The target was the translationally-controlled tumor protein homolog, a small protein conserved across eukaryotes. Its site combined one face of a helix with neighboring loops, offering a mix of hydrophobic, polar and charged side chains.

Target sequence: MIIYKDIVSGDEMFSDAYKMKVLDDYFYELEGKITTEKGGIDESAIGGNASAEDAVEGLEESGTTGCNIVIAQRLQETQFTKAQYKVYIKDYSKKVLEYLTKNKPERVDGFKAASAAGMKRVMGNFKNWQFFTGEKMDQDGMVALMDYREDGKTPYMLFFKDGLEEEKF

Starting design, a 73-residue minibinder: NLDELKAEKERNKLGYRAFMKAVVRARPSPPSSPARKFFRSKEGEEFTKKVRLQFQEKSTELLLKIEAAEEAQ

This is the structural model for those sequences.
């Protein structure tokens, strides 16, 4: 099993459990599916009166519905204006380039060569992306992009290929 | 100065995480508390989006200031 960790935050963004391919030599593209998980996973202690209410089966609306990748990897939705994203991605790309220069110098030219087309894809579809951080919610870390296939029902996600470290188990 | 800007950036990241942890903790079933009811409502979702954008705007401002300070050195 291979997990893919954000080089900035250390978050596990995804694993090789998903259908994935390389896109533009710049992204991993993962295909997901919409699921509904009842009962939700409570990672926090805010649920003060949870004892009695945990025994009650939740309504359909109380379940968690969304992309299976987002739910399983505990990815956290965030928001950007186009202007905010441009500043974010410039800074993030600088961090990726610094990492590659030190640790994977053979990838530096490929990353630079792919970045123009990669950003053209992001900016050309900007209105449609949903944005997700890893579990730690690191504002400076990788932000994955999600949209839907033409059927409007099949989610897919883009992760920055050169911003990930592989870890084998 | 640059050190103060970086410290302010770190405080903004911590504030963002604290806010989002409160939102995440309010989302689980069953929805018993007023906070859980609010954050699951349309109004709560819009409030959460506004606050995320406020933290993002501050992050953007600080990234630009840090870049400018680094170039001046």
């Amino acid at each position: 099993m291979i997990i893919y960790k954000d080089i900035v935050s250390g978050d596990e963004m995804f694993s090789d459990a998903y259908k994935m391919k390389v896109l533009d030599d710049y992204f991993y593209e993962l295909e997901g599916k919409i699921t509904t998980e009842k009962g939700g996973i409570d990672e926090s202690a805010i649920g003060g009166n949870a004892s009695a209410e945990d025994a009650v089966e939740g309504l359909e609306e109380s379940g968690t519905t969304g992309c299976n990748i987002v739910i399983a990897q505990r990815l956290q939705e965030t928001q950007f204006t186009k202007a905010q994203y441009k500043v974010y991605i410039k800074d993030y790309s600088k961090k990726v380039l610094e990492y590659l220069t030190k640790n994977k110098p053979e990838r530096v030219d490929g990353f630079k060569a792919a970045s123009a087309a990669g950003m053209k894809r992001v900016m050309g579809n900007f209105k449609n992306w949903q944005f997700f951080t890893g579990e730690k919610m690191d504002q400076d870390g990788m932000v994955a992009l999600m949209d839907y296939r033409e059927d409007g029902k099949t989610p897919y996600m883009l992760f920055f290929k050169d911003g990930l470290e592989e870890e084998k188990f | 100065n640059l050190d103060e800007l970086k410290a302010e950036k770190e405080r903004n990241k911590l504030g963002y995480r604290a806010f989002m942890k409160a939102v995440v903790r309010a989302r689980p079933s069953p929805p018993s508390s007023p906070a859980r009811k609010f954050f699951r409502s349309k109004e709560g979702e819009e409030f959460t989006k506004k606050v995320r954008l406020q933290f993002q705007e501050k992050s953007t401002e600080l990234l630009l200031k840090i870049e400018a300070a680094e170039e001046a050195q």

At the start, binder helix 1 lay along the target loop spanning M137 to D140. Binder helix 3 crossed target E77 to F80 and continued along the target helix bearing Q84, V87, K90, D91 and K94. Each round made one substitution in the incumbent, the best design up to that point. All structures were predicted, and every effect came from comparing those predictions, with nothing measured.

Round 1 tested P28->R, with which the binder was predicted to bind the target more tightly. Neither the proline nor the arginine, in binder helix 1, kept a stable contact with the target, although the binder's placement changed. Proline lacks the backbone NH that a helix uses for hydrogen bonding, so its removal may have helped the fold, but the contacts did not explain the gain. R28 was carried forward.

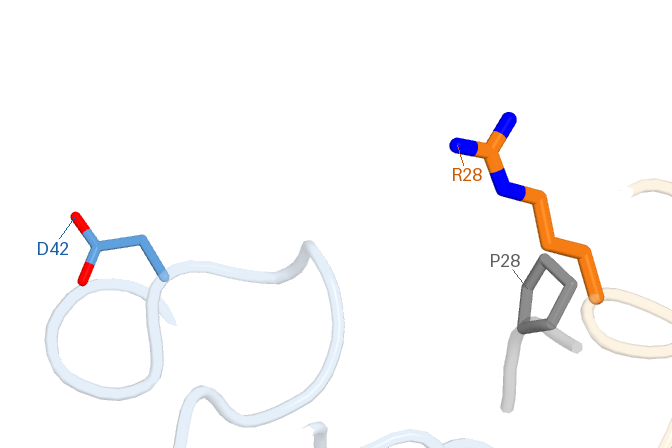
P28->R near target D42, with the old side chain in gray, the new one in orange and target residues in blue. Only one of the repeated predictions is pictured each time, with dashes for its possible hydrogen bonds; the discussion ignores those that don't recur across predictions.

In round 2, what L64->I did to predicted binding was essentially nothing. Both isomers rested against target V87 from helix 3, suggesting that this hydrophobic contact tolerated either branching pattern. Elsewhere, binder R17 lost its contact with target M137. The incumbent stayed.

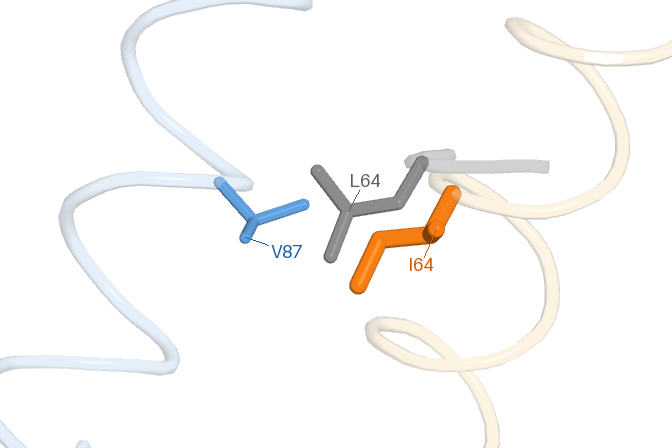
L64->I beside target V87.

In round 3, the complex with the K13->E variant was predicted to be far weaker than the incumbent's. The helix 1 lysine had formed salt bridges with target D138 and D140. Glutamate still touched target Q139, but lost both bridges and put a negative charge beside D138. The binder moved, and its N12 lost a hydrogen bond to Q139. This acidic loop probably needed a positive partner, and K13 was retained.

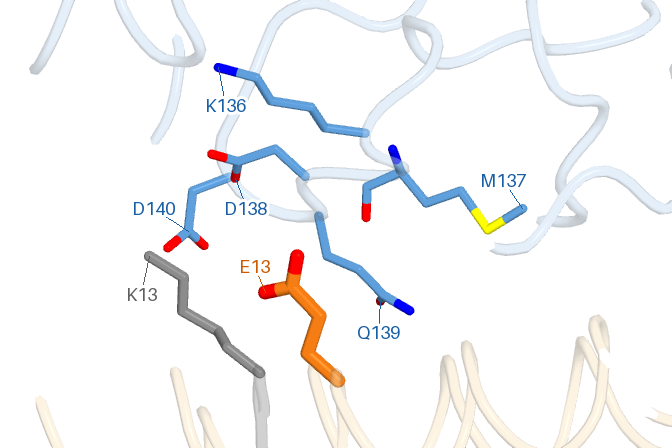
K13->E with the target loop from K136 to D140.

Round 4 altered the binder by K9->I, and its modelled grip on the target loosened greatly. Binder K9, one helical turn from K13, had also formed a salt bridge with target D140, which isoleucine cannot do. The variant could not be placed reliably on the target, so the missing bridge was a plausible cause with no new contacts to confirm it. K9 stayed.

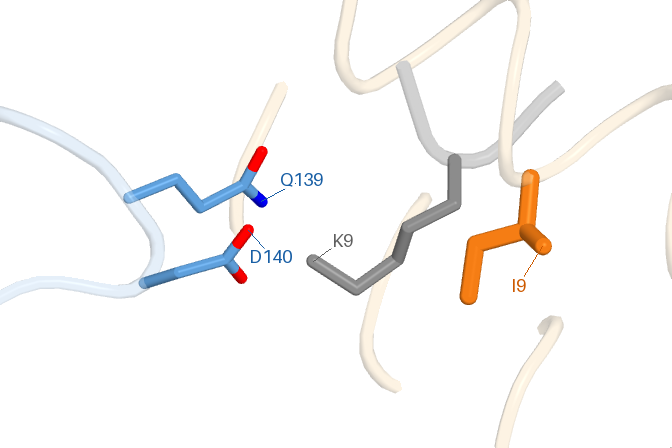
K9->I with target Q139 and D140.

The thing to know about Y16->T, in round 5, was that it greatly weakened the predicted interaction. From helix 1, tyrosine had spanned two target loops, hydrogen bonding to T78 while lying against M137 and Q139. Threonine made only a hydrogen bond to Q139. The binder resettled, losing packing against target D140, M137 and Q79, although its K9 gained a hydrogen bond to Q139. The short side chain apparently could not tie the loops together, and Y16 was kept.

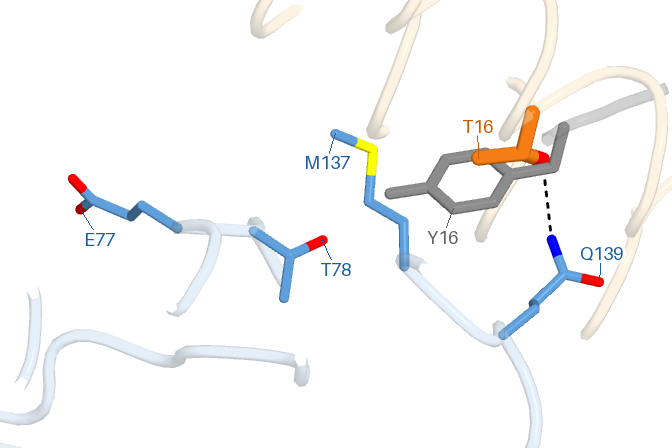
Y16->T among target E77, T78, M137 and Q139.

In round 6, the computed effect of M20->V was to reduce target engagement. Both side chains touched target M137 from helix 1, while binder K13 lost its packing against target Q139. Valine is shorter than methionine and less suited to a helix, either of which might have disturbed the fit. The incumbent was unchanged.

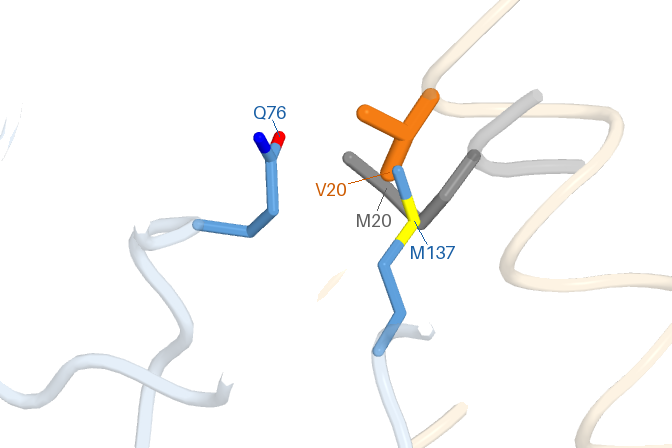
M20->V beside target Q76 and M137.

With Q56->S, in round 7, the binder was predicted to hold the target about as tightly. Serine preserved the hydrogen bond from helix 3 to the backbone of target Q79 but gave up glutamine's packing against target F80 and Q84. That packing therefore seemed dispensable, at least with the hydrogen bond intact. Q56 remained.

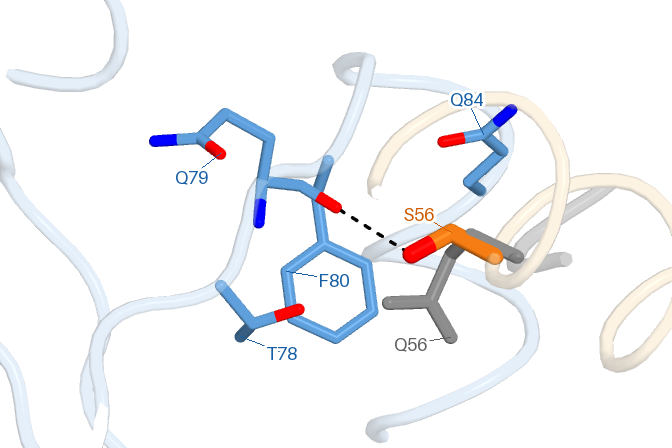
Q56->S with target T78, Q79, F80 and Q84.

What S59->N did in round 8 was leave predicted binding about level with the incumbent's. The helix 3 serine had only grazed target Q139, whereas the larger asparagine settled against it as the binder shifted. The added contact brought no evident benefit, and the substitution was not adopted.

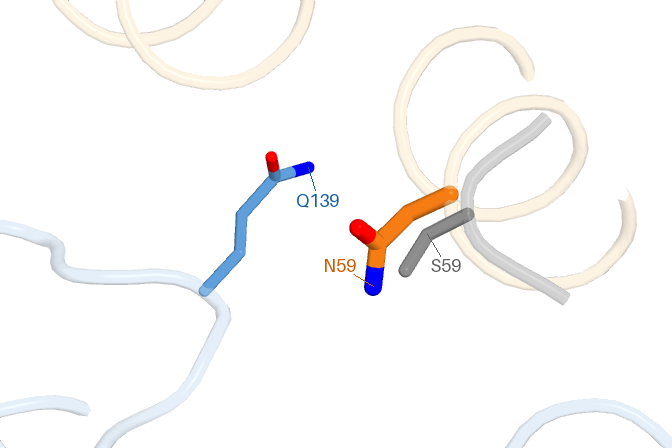
S59->N next to target Q139.

In round 9, the E67->W variant formed a tighter predicted complex than the incumbent. Glutamate, near the end of helix 3, had made a salt bridge with target K90. Tryptophan instead lay across target V87, K90 and D91. Its broad ring probably gained more by covering the valine and the nonpolar parts of the charged side chains than the ion pair had supplied. W67 joined R28 in the incumbent.

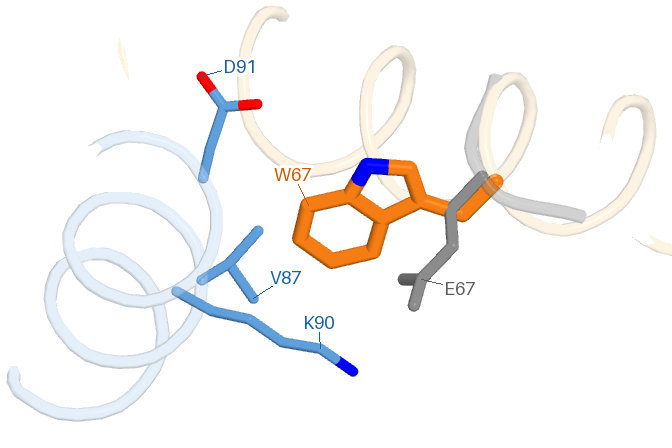
E67->W with target V87, K90 and D91.

Round 10 changed the same position by W67->K, which loosened the binder's predicted grip. The ring's packing on the target helix disappeared, the lysine placed a positive charge near target K90, and the binder moved. Lost surface and charge repulsion could both have contributed. W67 was kept.

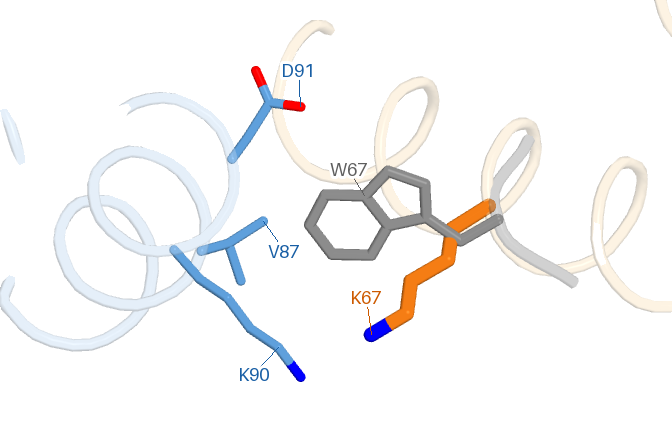
W67->K with target V87, K90 and D91.

The point about P31->K, in round 11, was that it left the modelled interaction much as it was. The proline, in a binder loop, had touched target E57, whereas lysine found no lasting partner. That contact seemed to contribute little, and the incumbent stood.

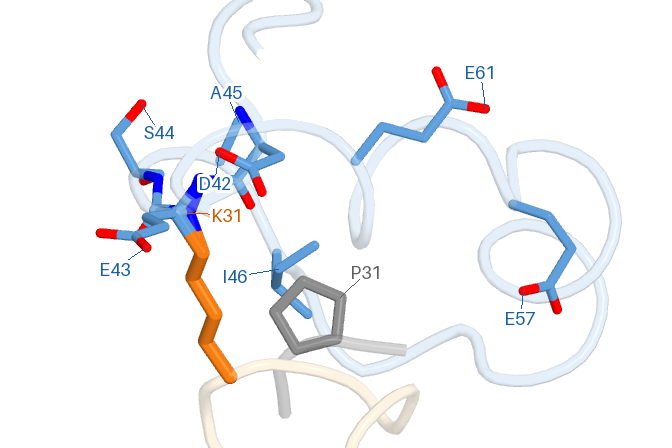
P31->K with target D42 to I46, E57 and E61.

In round 12, the effect of R17->D was a large drop in predicted engagement. The helix 1 arginine had hydrogen bonded to the backbone of target K136 and leaned on M137, while aspartate held no consistent contact. The binder repositioned and made new contacts with M137, but its N12, Y16 and K49 lost their links to target Q139, T78 and Q79, respectively. Aspartate's short reach and low helix propensity were possible causes, perhaps compounded by its charge near an acidic loop. R17 stayed.

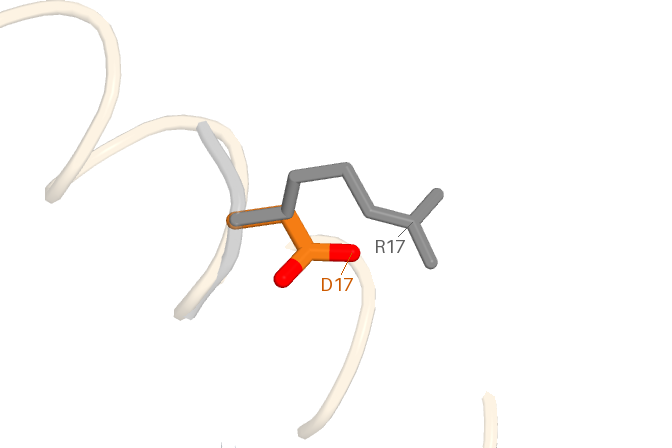
R17->D, with the old binder superposed on the new pose and no target residue drawn.

With R17->Q, in round 13, the modelled binder appeared to bind about as tightly as the incumbent. Glutamine reproduced both the hydrogen bond to the target K136 backbone and the contact with M137, while binder K13 adjusted its contacts along that loop. A positive charge thus seemed unnecessary at position 17. The incumbent kept its arginine.

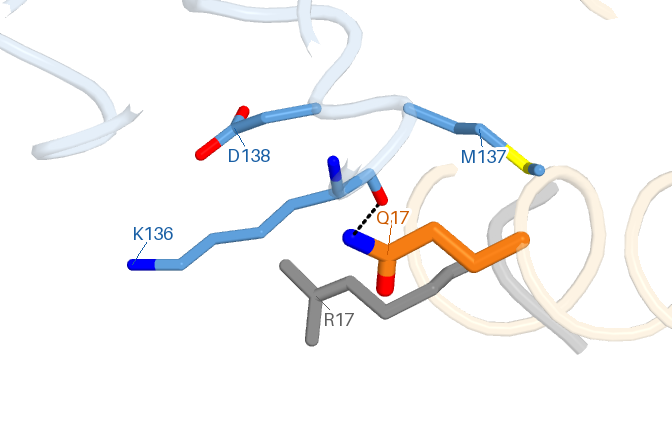
R17->Q beside target K136, M137 and D138.

In round 14, what R28->F did to computed binding was negligible. Unlike arginine, phenylalanine nestled against target I41 and S62. Binder K21, V24 and P30 also gained contacts, while binder Y16 lost its contact with target M137. That such different side chains performed alike fitted the idea that the earlier gain came from removing proline. R28 remained.

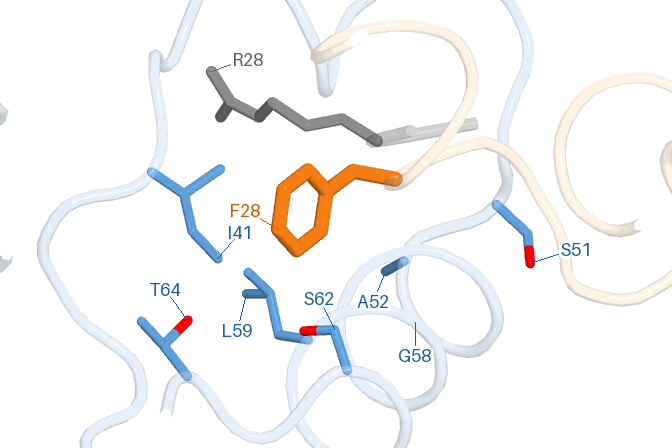
R28->F among target residues including I41, L59 and S62.

In round 15, the complex with the R52->L variant was predicted to be tighter than the incumbent's. The helix 3 arginine had hydrogen bonded to the backbone of target E77 and lain along E77, T78 and Q79. Leucine kept only the T78 and Q79 contacts, but the binder shifted: its M20 reached target Q76, its K21 met M137, and its Q56 hydrogen bonded to T78, although its Y16 left M137. The compact hydrophobic side chain may have let both helices seat better. L52 was carried forward with R28 and W67.

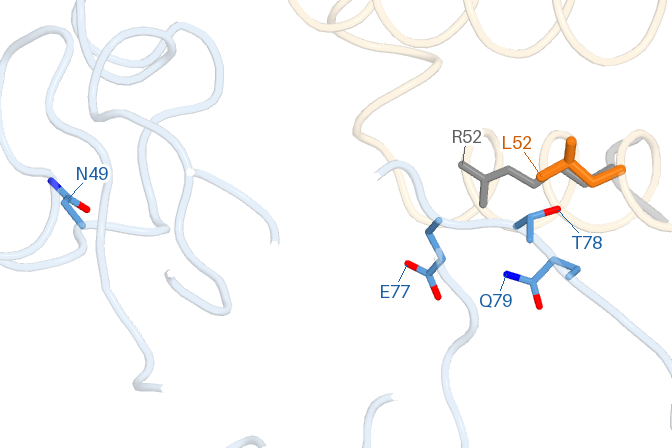
R52->L with target N49, E77, T78 and Q79.

Round 16 altered the binder by R17->E, and its predicted grip stayed about the same. Glutamate merely brushed target K136 and M137, where arginine had packed against M137. Binder K13 gained contact with target Q139, and binder E10 no longer sat near the like charge of target D140. Negative charge alone was therefore unlikely to explain the aspartate result, though the incumbent had changed in between. R17 was retained.

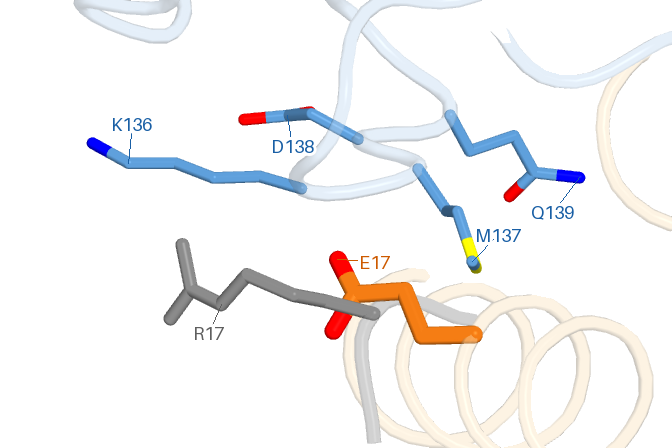
R17->E with the target loop from K136 to Q139.

The thing to note about W67->H, in round 17, was that it left the predicted interaction essentially alone. Histidine exchanged tryptophan's broad packing for a hydrogen bond to target D91, amid small contact changes elsewhere. A smaller ring with a polar partner could apparently do comparable work. The incumbent kept W67.

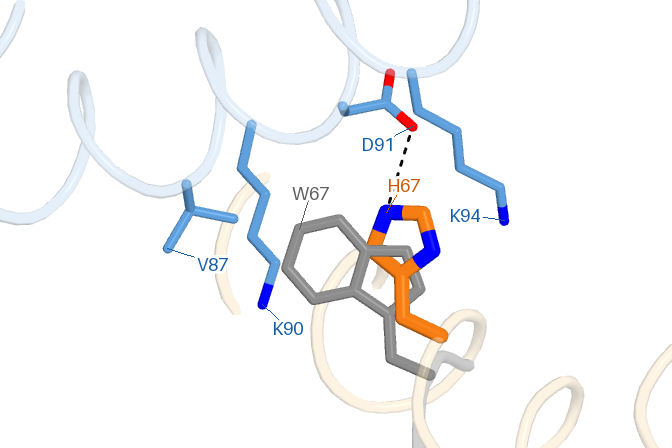
W67->H with target V87, K90, D91 and K94.

In round 18, F55->S gave computed target engagement comparable to the incumbent's. This helix 3 position hydrogen bonded to target Q139 through its backbone, and serine preserved that bond while adding one from its side chain. Either the ring mattered little or the new bond offset its loss. F55 stayed.

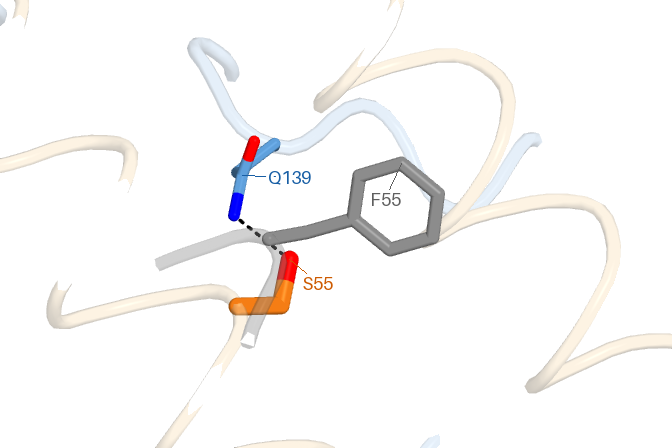
F55->S next to target Q139.

The best design overall came from round 15 and carried P28->R + R52->L + E67->W. Its predicted binding was far better than the starting design's, and its interface was modelled with confidence.

Final sequence: NLDELKAEKERNKLGYRAFMKAVVRARRSPPSSPARKFFRSKEGEEFTKKVLLQFQEKSTELLLKIWAAEEAQ

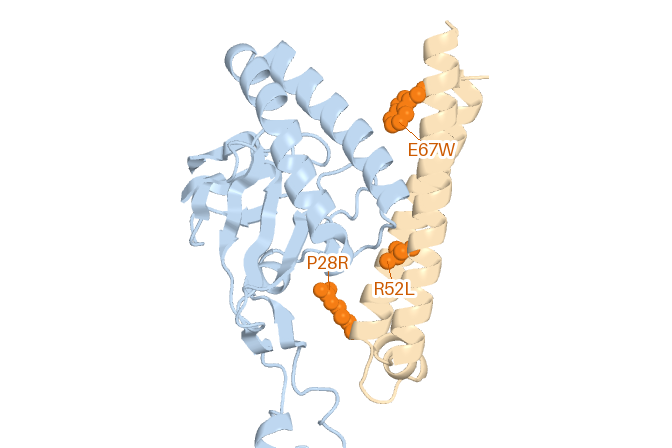
The whole final complex, with the target in pale blue, the binder in pale orange and side chains that differ from the start as orange spheres.

On binder helix 1, the predictions favored lysines at 9 and 13 facing the target's acidic D138 and D140 loop, tyrosine at 16 reaching target T78 and Q139, and methionine over valine at 20 against target M137. Binder position 17 accepted longer side chains whether positive, neutral or negative, and position 28 did about equally well with arginine or phenylalanine in place of proline.

On binder helix 3, they favored leucine over arginine at 52 against target T78 and Q79, and a ring at 67, either tryptophan covering target V87, K90 and D91 or histidine bonding to D91. Binder positions 55, 56, 59 and 64, like loop position 31, tolerated the one alternative tried at each. The binder substitutions to avoid, by these predictions, were above all charge reversal at 13, isoleucine at 9, threonine at 16 and aspartate at 17, followed by valine at 20 and lysine at 67.